Mutations in a nanobody against a Flavobacteriaceae aspartyl protease

The target is an aspartyl protease from Flavobacteriaceae.

Target sequence: MSDKEIEIRLDLKIDEHGFFYTNMDISKNDLSKTAYNCKVIIDTGASTSLIKPHLAENINIIRYGETNISNPLSLERERTNAYEVNLSNDLIMIPKLKCIEMKDLLYPADFLIGINVIKHYDFHWDSLNKNAYMVFRNKNHDV

Starting nanobody, numbered sequentially along its chain: QVQLQESGGGLVQAGGSLRLSCAASGNDLGRLPLGWYRQAPGKEREFVAAISFLGTIVYADSVKGRFTISRDNAKNTVYLQMNSLKPEDTAVYYCASLSPRYWGQGTQVTVSS

Folding the sequences together gives this model.
């Protein structure tokens, strides 16, 4: 009885630009500070997940890395901040989700989940009904 | 509406253990992620641990390795096993749902030195 597989289906909405999305809370890994009901895009075309810089600042997310980019002509260095966050809603939690800042990209969203996360779950698209969803399962029912 | 009822609080010496329980009931229960928060005198309420219906767990750094959260989905009850208790763990412990947010009434945990 303790080894029963459990599935949870998360239905995705489609916005006016054709992005699949859902609303989730985004918080520090220890859930001490939370941004509620954020718009989260699911994008299989993105290799990494992205967070709006102002959102990361407002909830004081723990920064775990940075990358310096140098332009020889300008001698300018750019920082690319990387974070870990918890995403949650009334169905699921995705802890320790790795993301980087949304640079000059104007997504109509607070957060974007890329392939670095999507590859661990089932993603379904029904073109006939314009219906998309993800399926989440218990991972460690034998541990 | 969801009702959350904590039990198991009390007084314990430093280094000791306590087990808290949170029974969830109501007609909007669903499969909510549930967790524990605590509030020490003069401090803001802080997160302790949470567990989803699927068994995903999150701990605050201050309790990792000492506290264990678990869940009985059939009883819709969440447990917090607190080991190696320290005086700084003294607080009112609240059971809560994460989204939507519901709160229990709280149970006092006092850790004496």
């Amino acid at each position: 009885m303790s080894d029963k597989e459990i599935e949870i289906r998360l239905d995705l909405k489609i916005d006016e630009h054709g992005f699949f999305y859902t609303n989730m809370d985004i918080s520090k890994n220890d859930l001490s500070k939370t941004a509620y009901n954020c718009k989260v895009i699911i994008d299989t075309g993105a290799s990494t997940s992205l967070i709006k810089p102002h959102l990361a600042e407002n909830i004081n997310i723990i920064r775990y890395g940075e990358t310096n980019i140098s332009n020889p002509l300008s001698l300018e260095r750019e920082r690319t901040n990387a974070y870990e966050v918890n995403l949650s809603n009334d169905l699921i939690m995705i802890p320790k989700l790795k993301c980087i800042e949304m640079k000059d990209l104007l997504y109509p969203a607070d957060f974007l989940i890329g392939i670095n996360v999507i590859k661990h779950y089932d993603f379904h698209w029904d073109s006939l009904n314009k219906n998309a969803y993800m399926v989440f399962r218990n991972k460690n029912h034998d541990v | 509406q969801v009702q959350l009822q904590e039990s198991g609080g009390g007084l314990v010496q430093a280094g000791g253990s306590l087990r808290l329980s949170c029974a969830a009931s109501g007609n909007d229960l669903g499969r909510l992620p549930l967790g524990w928060y605590r509030q020490a005198p003069g401090k803001e309420r802080e997160f302790v641990a949470a567990i989803s219906f699927l068994g995903t767990i999150v701990y605050a750094d201050s309790v990792k390795g000492r506290f264990t959260i678990s869940r009985d989905n059939a009883k819709n009850t969440v447990y917090l096993q607190m080991n190696s208790l320290k005086p700084e763990d003294t607080a009112v412990y609240y059971c809560a749902s994460l989204s939507p947010r519901y709160w229990g009434q709280g149970t006092q945990v006092t850790v004496s030195s």

Nothing here is measured in an experiment: all structures and all effects on binding are a model's predictions.

1. What does L54Q, in the nanobody's CDR2, do to the starting design? Prediction: the variant is strongly disfavored by the calculation. L54 lies against target I6, I8, F136, R137 and N138, whereas the glutamine variant has no dependable placement on the target. A polar amide is probably a poor substitute for leucine among these isoleucine and phenylalanine side chains. The starting sequence remains the working design.

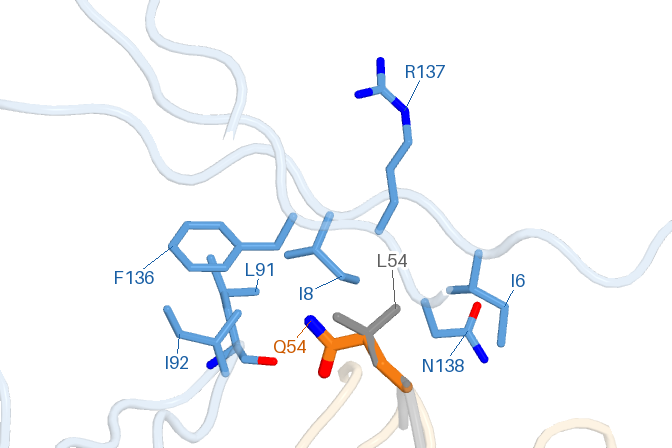
L54Q, with the old side chain gray, the new one orange and target residues blue, including I6, I8, F136, R137 and N138. These views use one predicted model apiece and draw its polar contacts as dashes; only those that persist from model to model count as bonds in the text.

2. How does the CDR2 mutation S52R fare? Prediction: it makes a far poorer predicted binder. The small serine touches target M93, and with arginine the model cannot settle on a complex. A long, positively charged side chain may be hard to accommodate so close to the target, so S52 stays.

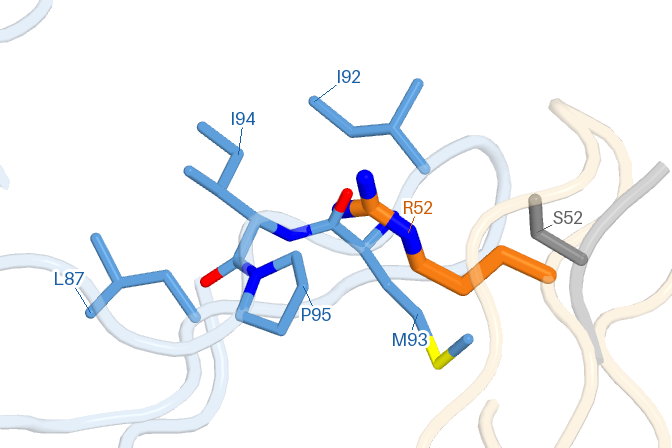
S52R, with the variant laid onto the working design's pose, beside target I92, M93, I94 and P95.

3. What if position 54 becomes aromatic, through L54F? Prediction: the mutation is predicted to be very harmful. Leucine's fit against target I6, I8 and F136 gives way to an uncertain binding arrangement. Since both glutamine and phenylalanine fare badly, hydrophobicity alone seems insufficient, and leucine's size and branched shape probably matter too.

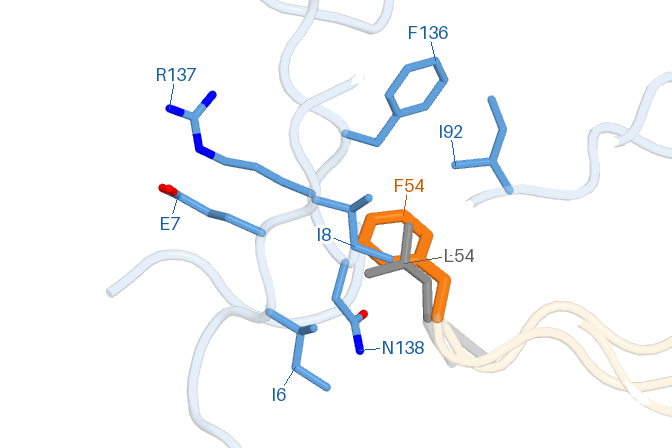
L54F among target I6, I8, I92, F136, R137 and N138.

4. What follows from P33Y in CDR1? Prediction: the calculation strongly disfavors it. Proline rests against target D90 and M93, but no reliable contacts can be assigned to the tyrosine. The mutation both adds a large ring and removes proline's restraint on the backbone, and either change could disturb the fit.

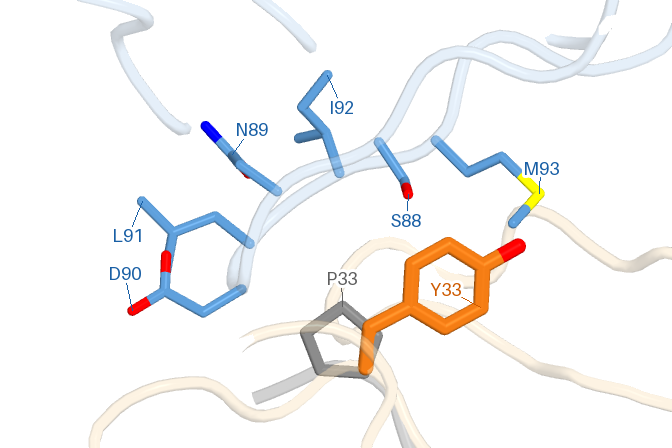
P33Y beside the target stretch from S88 to M93.

5. Turning to CDR3, what is the effect of S99L? Prediction: this variant is a poorer predicted binder than the working design. Serine contacts target N89, while the leucine variant's position is uncertain. Target D25 and D90 are also nearby, so a branched hydrocarbon may be ill suited to these polar surroundings.

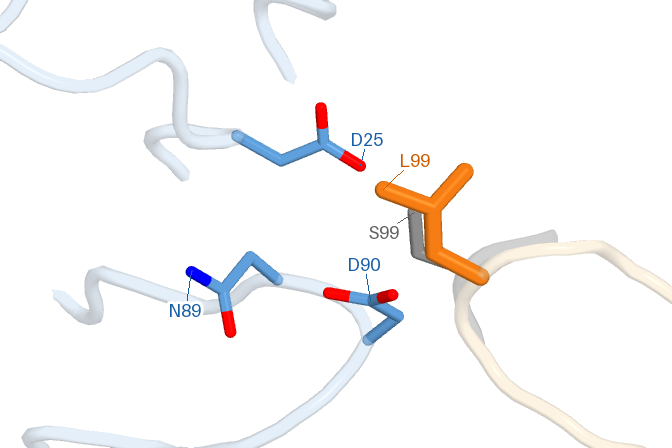
S99L near target D25, N89 and D90.

6. How does the model respond to I51Y in CDR2? Prediction: the mutation is expected to be severely deleterious. I51 only grazes target M93, yet its replacement leaves no convincing bound arrangement. That faint contact does not explain so large an effect. One possibility is that isoleucine supports the shape of CDR2 in a way tyrosine cannot.

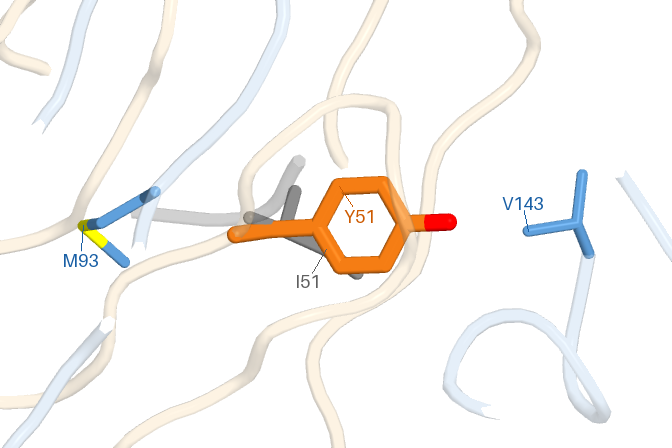
I51Y with target M93 and V143.

7. What happens when S99G removes a side chain from CDR3? Prediction: the change is computed to be neutral. Serine's contact with target N89 is replaced by glancing approaches to target D25 and Y36. Elsewhere, binder L98 meets target M93 and binder R101 forms a salt bridge with target D90, while binder V58 loses target L31. These shifts may offset one another, and the working design keeps serine.

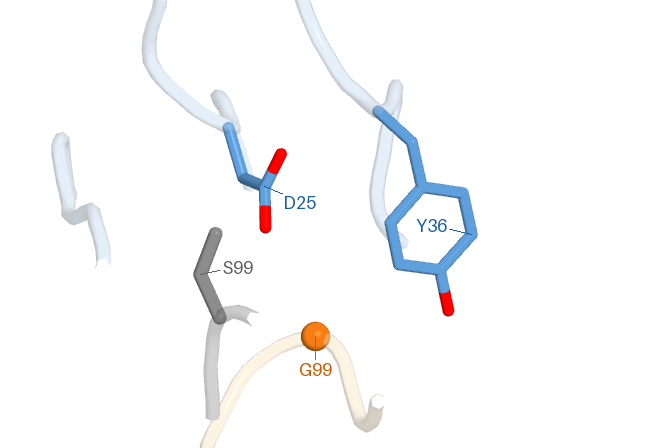
S99G, with the earlier binder laid onto the new pose, near target D25 and Y36.

8. And a positive charge at the same position, S99R? Prediction: computed affinity is about the same. In place of serine's contact with target N89, arginine reaches target D25 and forms a salt bridge, while binder L32 loses its contact with target D90. A new charge pair need not be a net gain, perhaps because both partners must shed water and a contact is given up elsewhere. The mutation is not kept.

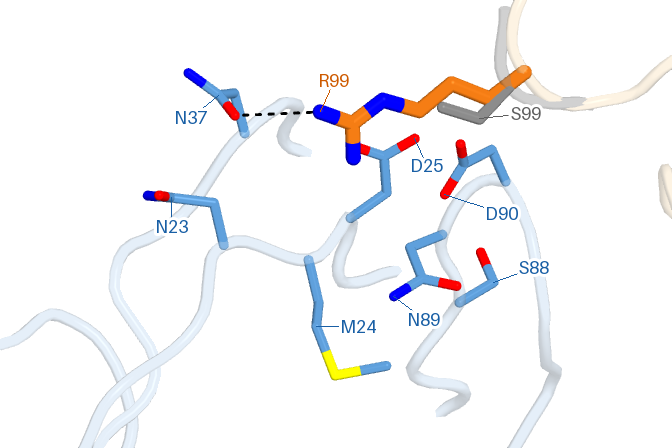
S99R with target residues including D25, S88, N89 and D90.

9. What does L98F do, one residue earlier in CDR3? Prediction: the calculation disfavors the variant. Leucine lightly brushes target D25, L31 and M93, and with phenylalanine the complex is no longer well defined. Light contact does not necessarily mean spare room, and a rigid ring may not fit where leucine does.

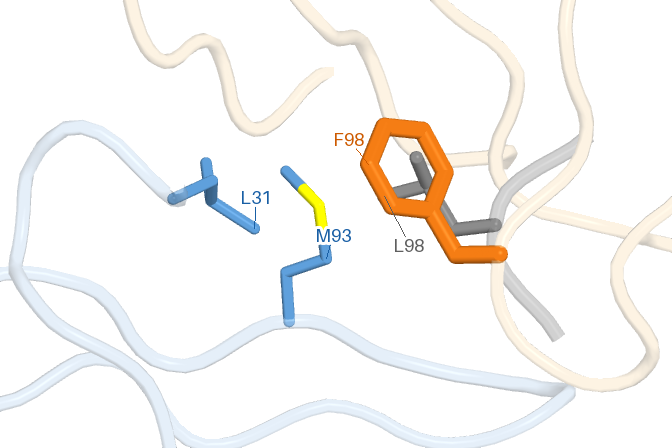
L98F beside target L31 and M93.

10. Back in CDR2, what comes of S52Y? Prediction: modelled affinity is far lower. The serine sits against target M93, but the tyrosine variant yields no trustworthy interface to compare. Tyrosine and arginine differ in charge yet both fare badly here, which suggests that their bulk is part of the difficulty.

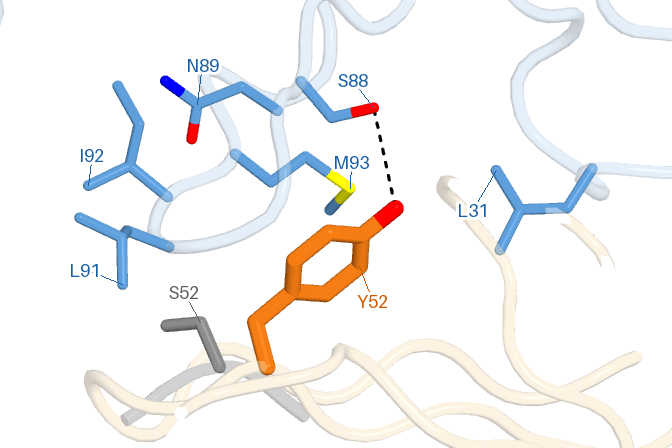
S52Y with target residues including L31, L91, I92 and M93.

11. What if R101D reverses a charge in CDR3? Prediction: the mutation is predicted to be harmless, though it brings no advantage. Arginine only skims target Y36, and aspartate makes no lasting contact with the target. Binder L98 gains contact with target M93, and binder P100 with target Y36. Position 101 appears to contribute little in this setting, and the working design retains arginine.

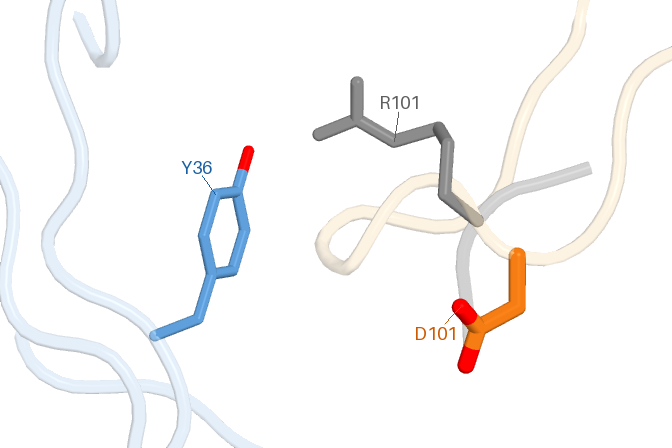
R101D and target Y36.

12. How does a negative charge at position 99, S99D, compare with serine? Prediction: the variant is a much poorer predicted binder. Where serine meets target N89, aspartate leaves the model without a credible docking. Repulsion from target D25 and D90 is a plausible cause. That reading fits the other variants here: an acidic, polar neighborhood could tolerate glycine or arginine, suit leucine less and suit another acid least.

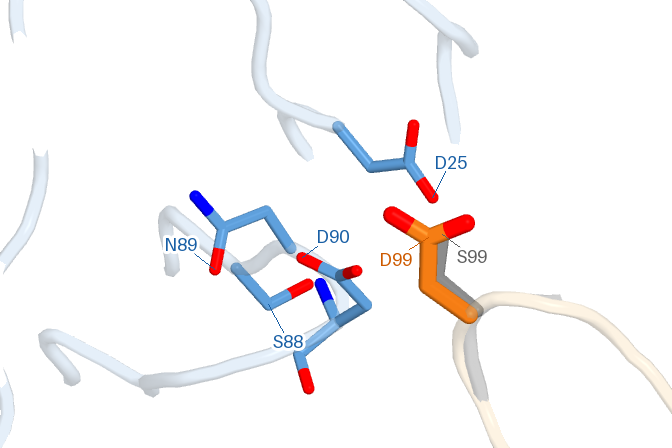
S99D, with the variant laid onto the working design's pose, near target D25, S88, N89 and D90.

13. What about a hydrophobic side chain at position 52, through S52I? Prediction: it is heavily disfavored by the calculation. Serine's neighbor, target M93, might seem a natural partner for isoleucine, but the variant cannot be placed with any certainty. Isoleucine branches next to the backbone and may crowd the site, as arginine and tyrosine may through sheer size. The working design is still the starting sequence.

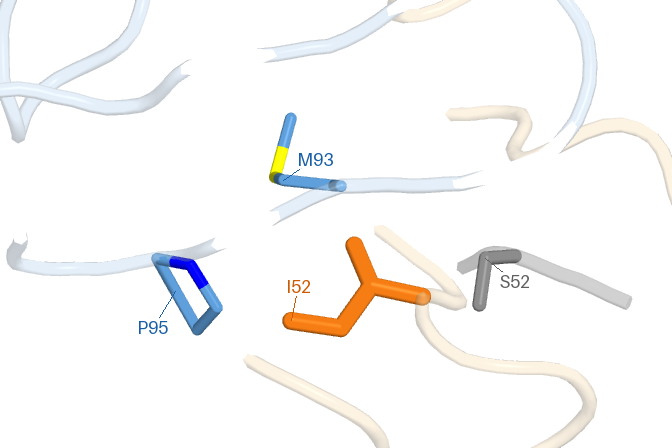
S52I beside target M93 and P95.

14. What is the effect of R31Y in CDR1? Prediction: the variant is a better predicted binder and becomes the working design. Arginine has only marginal contact with target E7, I8, D90 and L91, whereas tyrosine settles against I8 and L91. Despite the nearby acids, this spot seems better served by a ring that covers hydrophobic side chains than by a flexible positive residue.

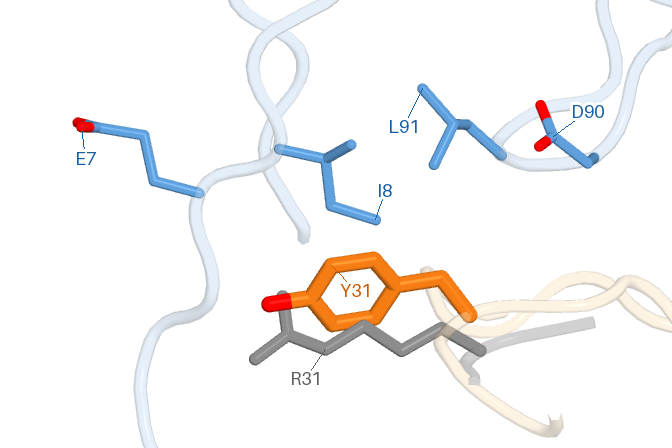
R31Y among target E7, I8, D90 and L91.

15. With Y31 in place, what does F53Y do in CDR2? Prediction: the mutation is predicted to be beneficial, and it joins R31Y in the working design. Both rings lie against target I6 and I8, so the contacts do not explain the gain. The added hydroxyl might suit a partly exposed position while the ring preserves the hydrophobic contact.

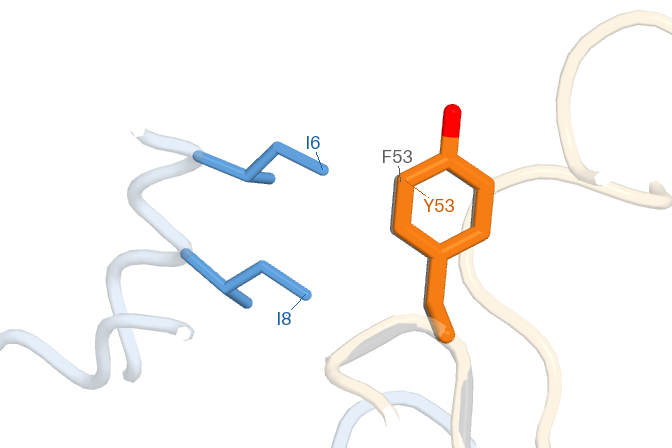
F53Y beside target I6 and I8.

16. On the design carrying Y31 and Y53, how does S52D fare? Prediction: computed affinity is higher, and the mutation is kept. Aspartate retains serine's contact with target M93, adds one with target I92 and makes a hydrogen bond to the M93 backbone. Binder V58 now touches target M93 as well. A short side chain that accepts a backbone hydrogen bond plausibly suits a site where arginine, tyrosine and isoleucine do not fit. Those mutations were made in the starting sequence, however, so the comparison is not exact.

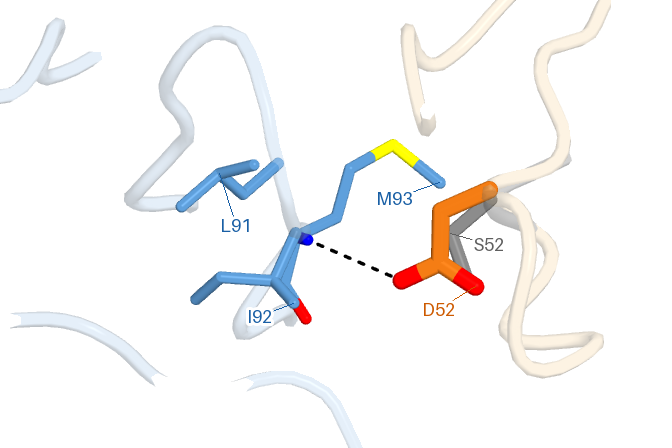
S52D beside target L91, I92 and M93.

The best design overall carries R31Y, S52D and F53Y. It is a far better predicted binder than the starting nanobody, and its interface is modelled with confidence.

Final sequence: QVQLQESGGGLVQAGGSLRLSCAASGNDLGYLPLGWYRQAPGKEREFVAAIDYLGTIVYADSVKGRFTISRDNAKNTVYLQMNSLKPEDTAVYYCASLSPRYWGQGTQVTVSS

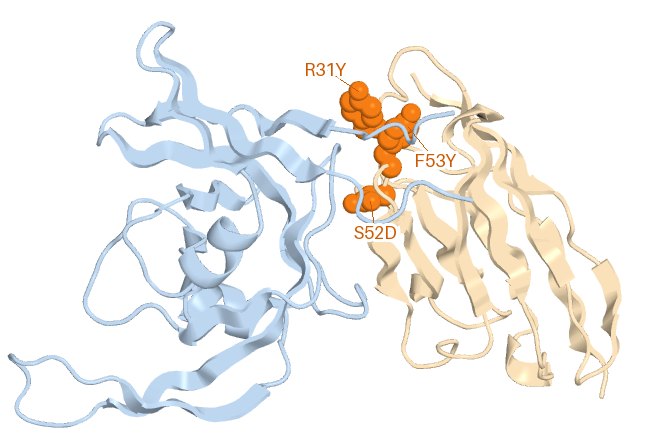
The whole final complex, with the target pale blue, the binder pale orange and the side chains changed by R31Y, S52D and F53Y as orange spheres.

What, then, does this target want from a binder? The predictions favor covering the hydrophobic patch around target I6, I8, L91 and F136. On the binder, that means tyrosine at 31, tyrosine over phenylalanine at 53, and leucine at 54. Along target D90 to M93, they favor proline at binder position 33 and a compact hydrogen-bond acceptor at 52, where aspartate reaches the target backbone. Binder A50, T56, V58 and L98 also gather around target M93, and binder F47 meets target D30 and L31, although of these positions only 98 is tested.

Parts of CDR3 look more permissive. In the final model, binder S99 hydrogen-bonds to target D25 and binder R101 forms a salt bridge with target D90, yet S99G, S99R and R101D are each predicted to be neutral in the starting design. The calculations argue against leucine and especially aspartate at binder position 99, glutamine or phenylalanine at 54, bulky side chains at 52, and the aromatic replacements tried at 33, 51 and 98.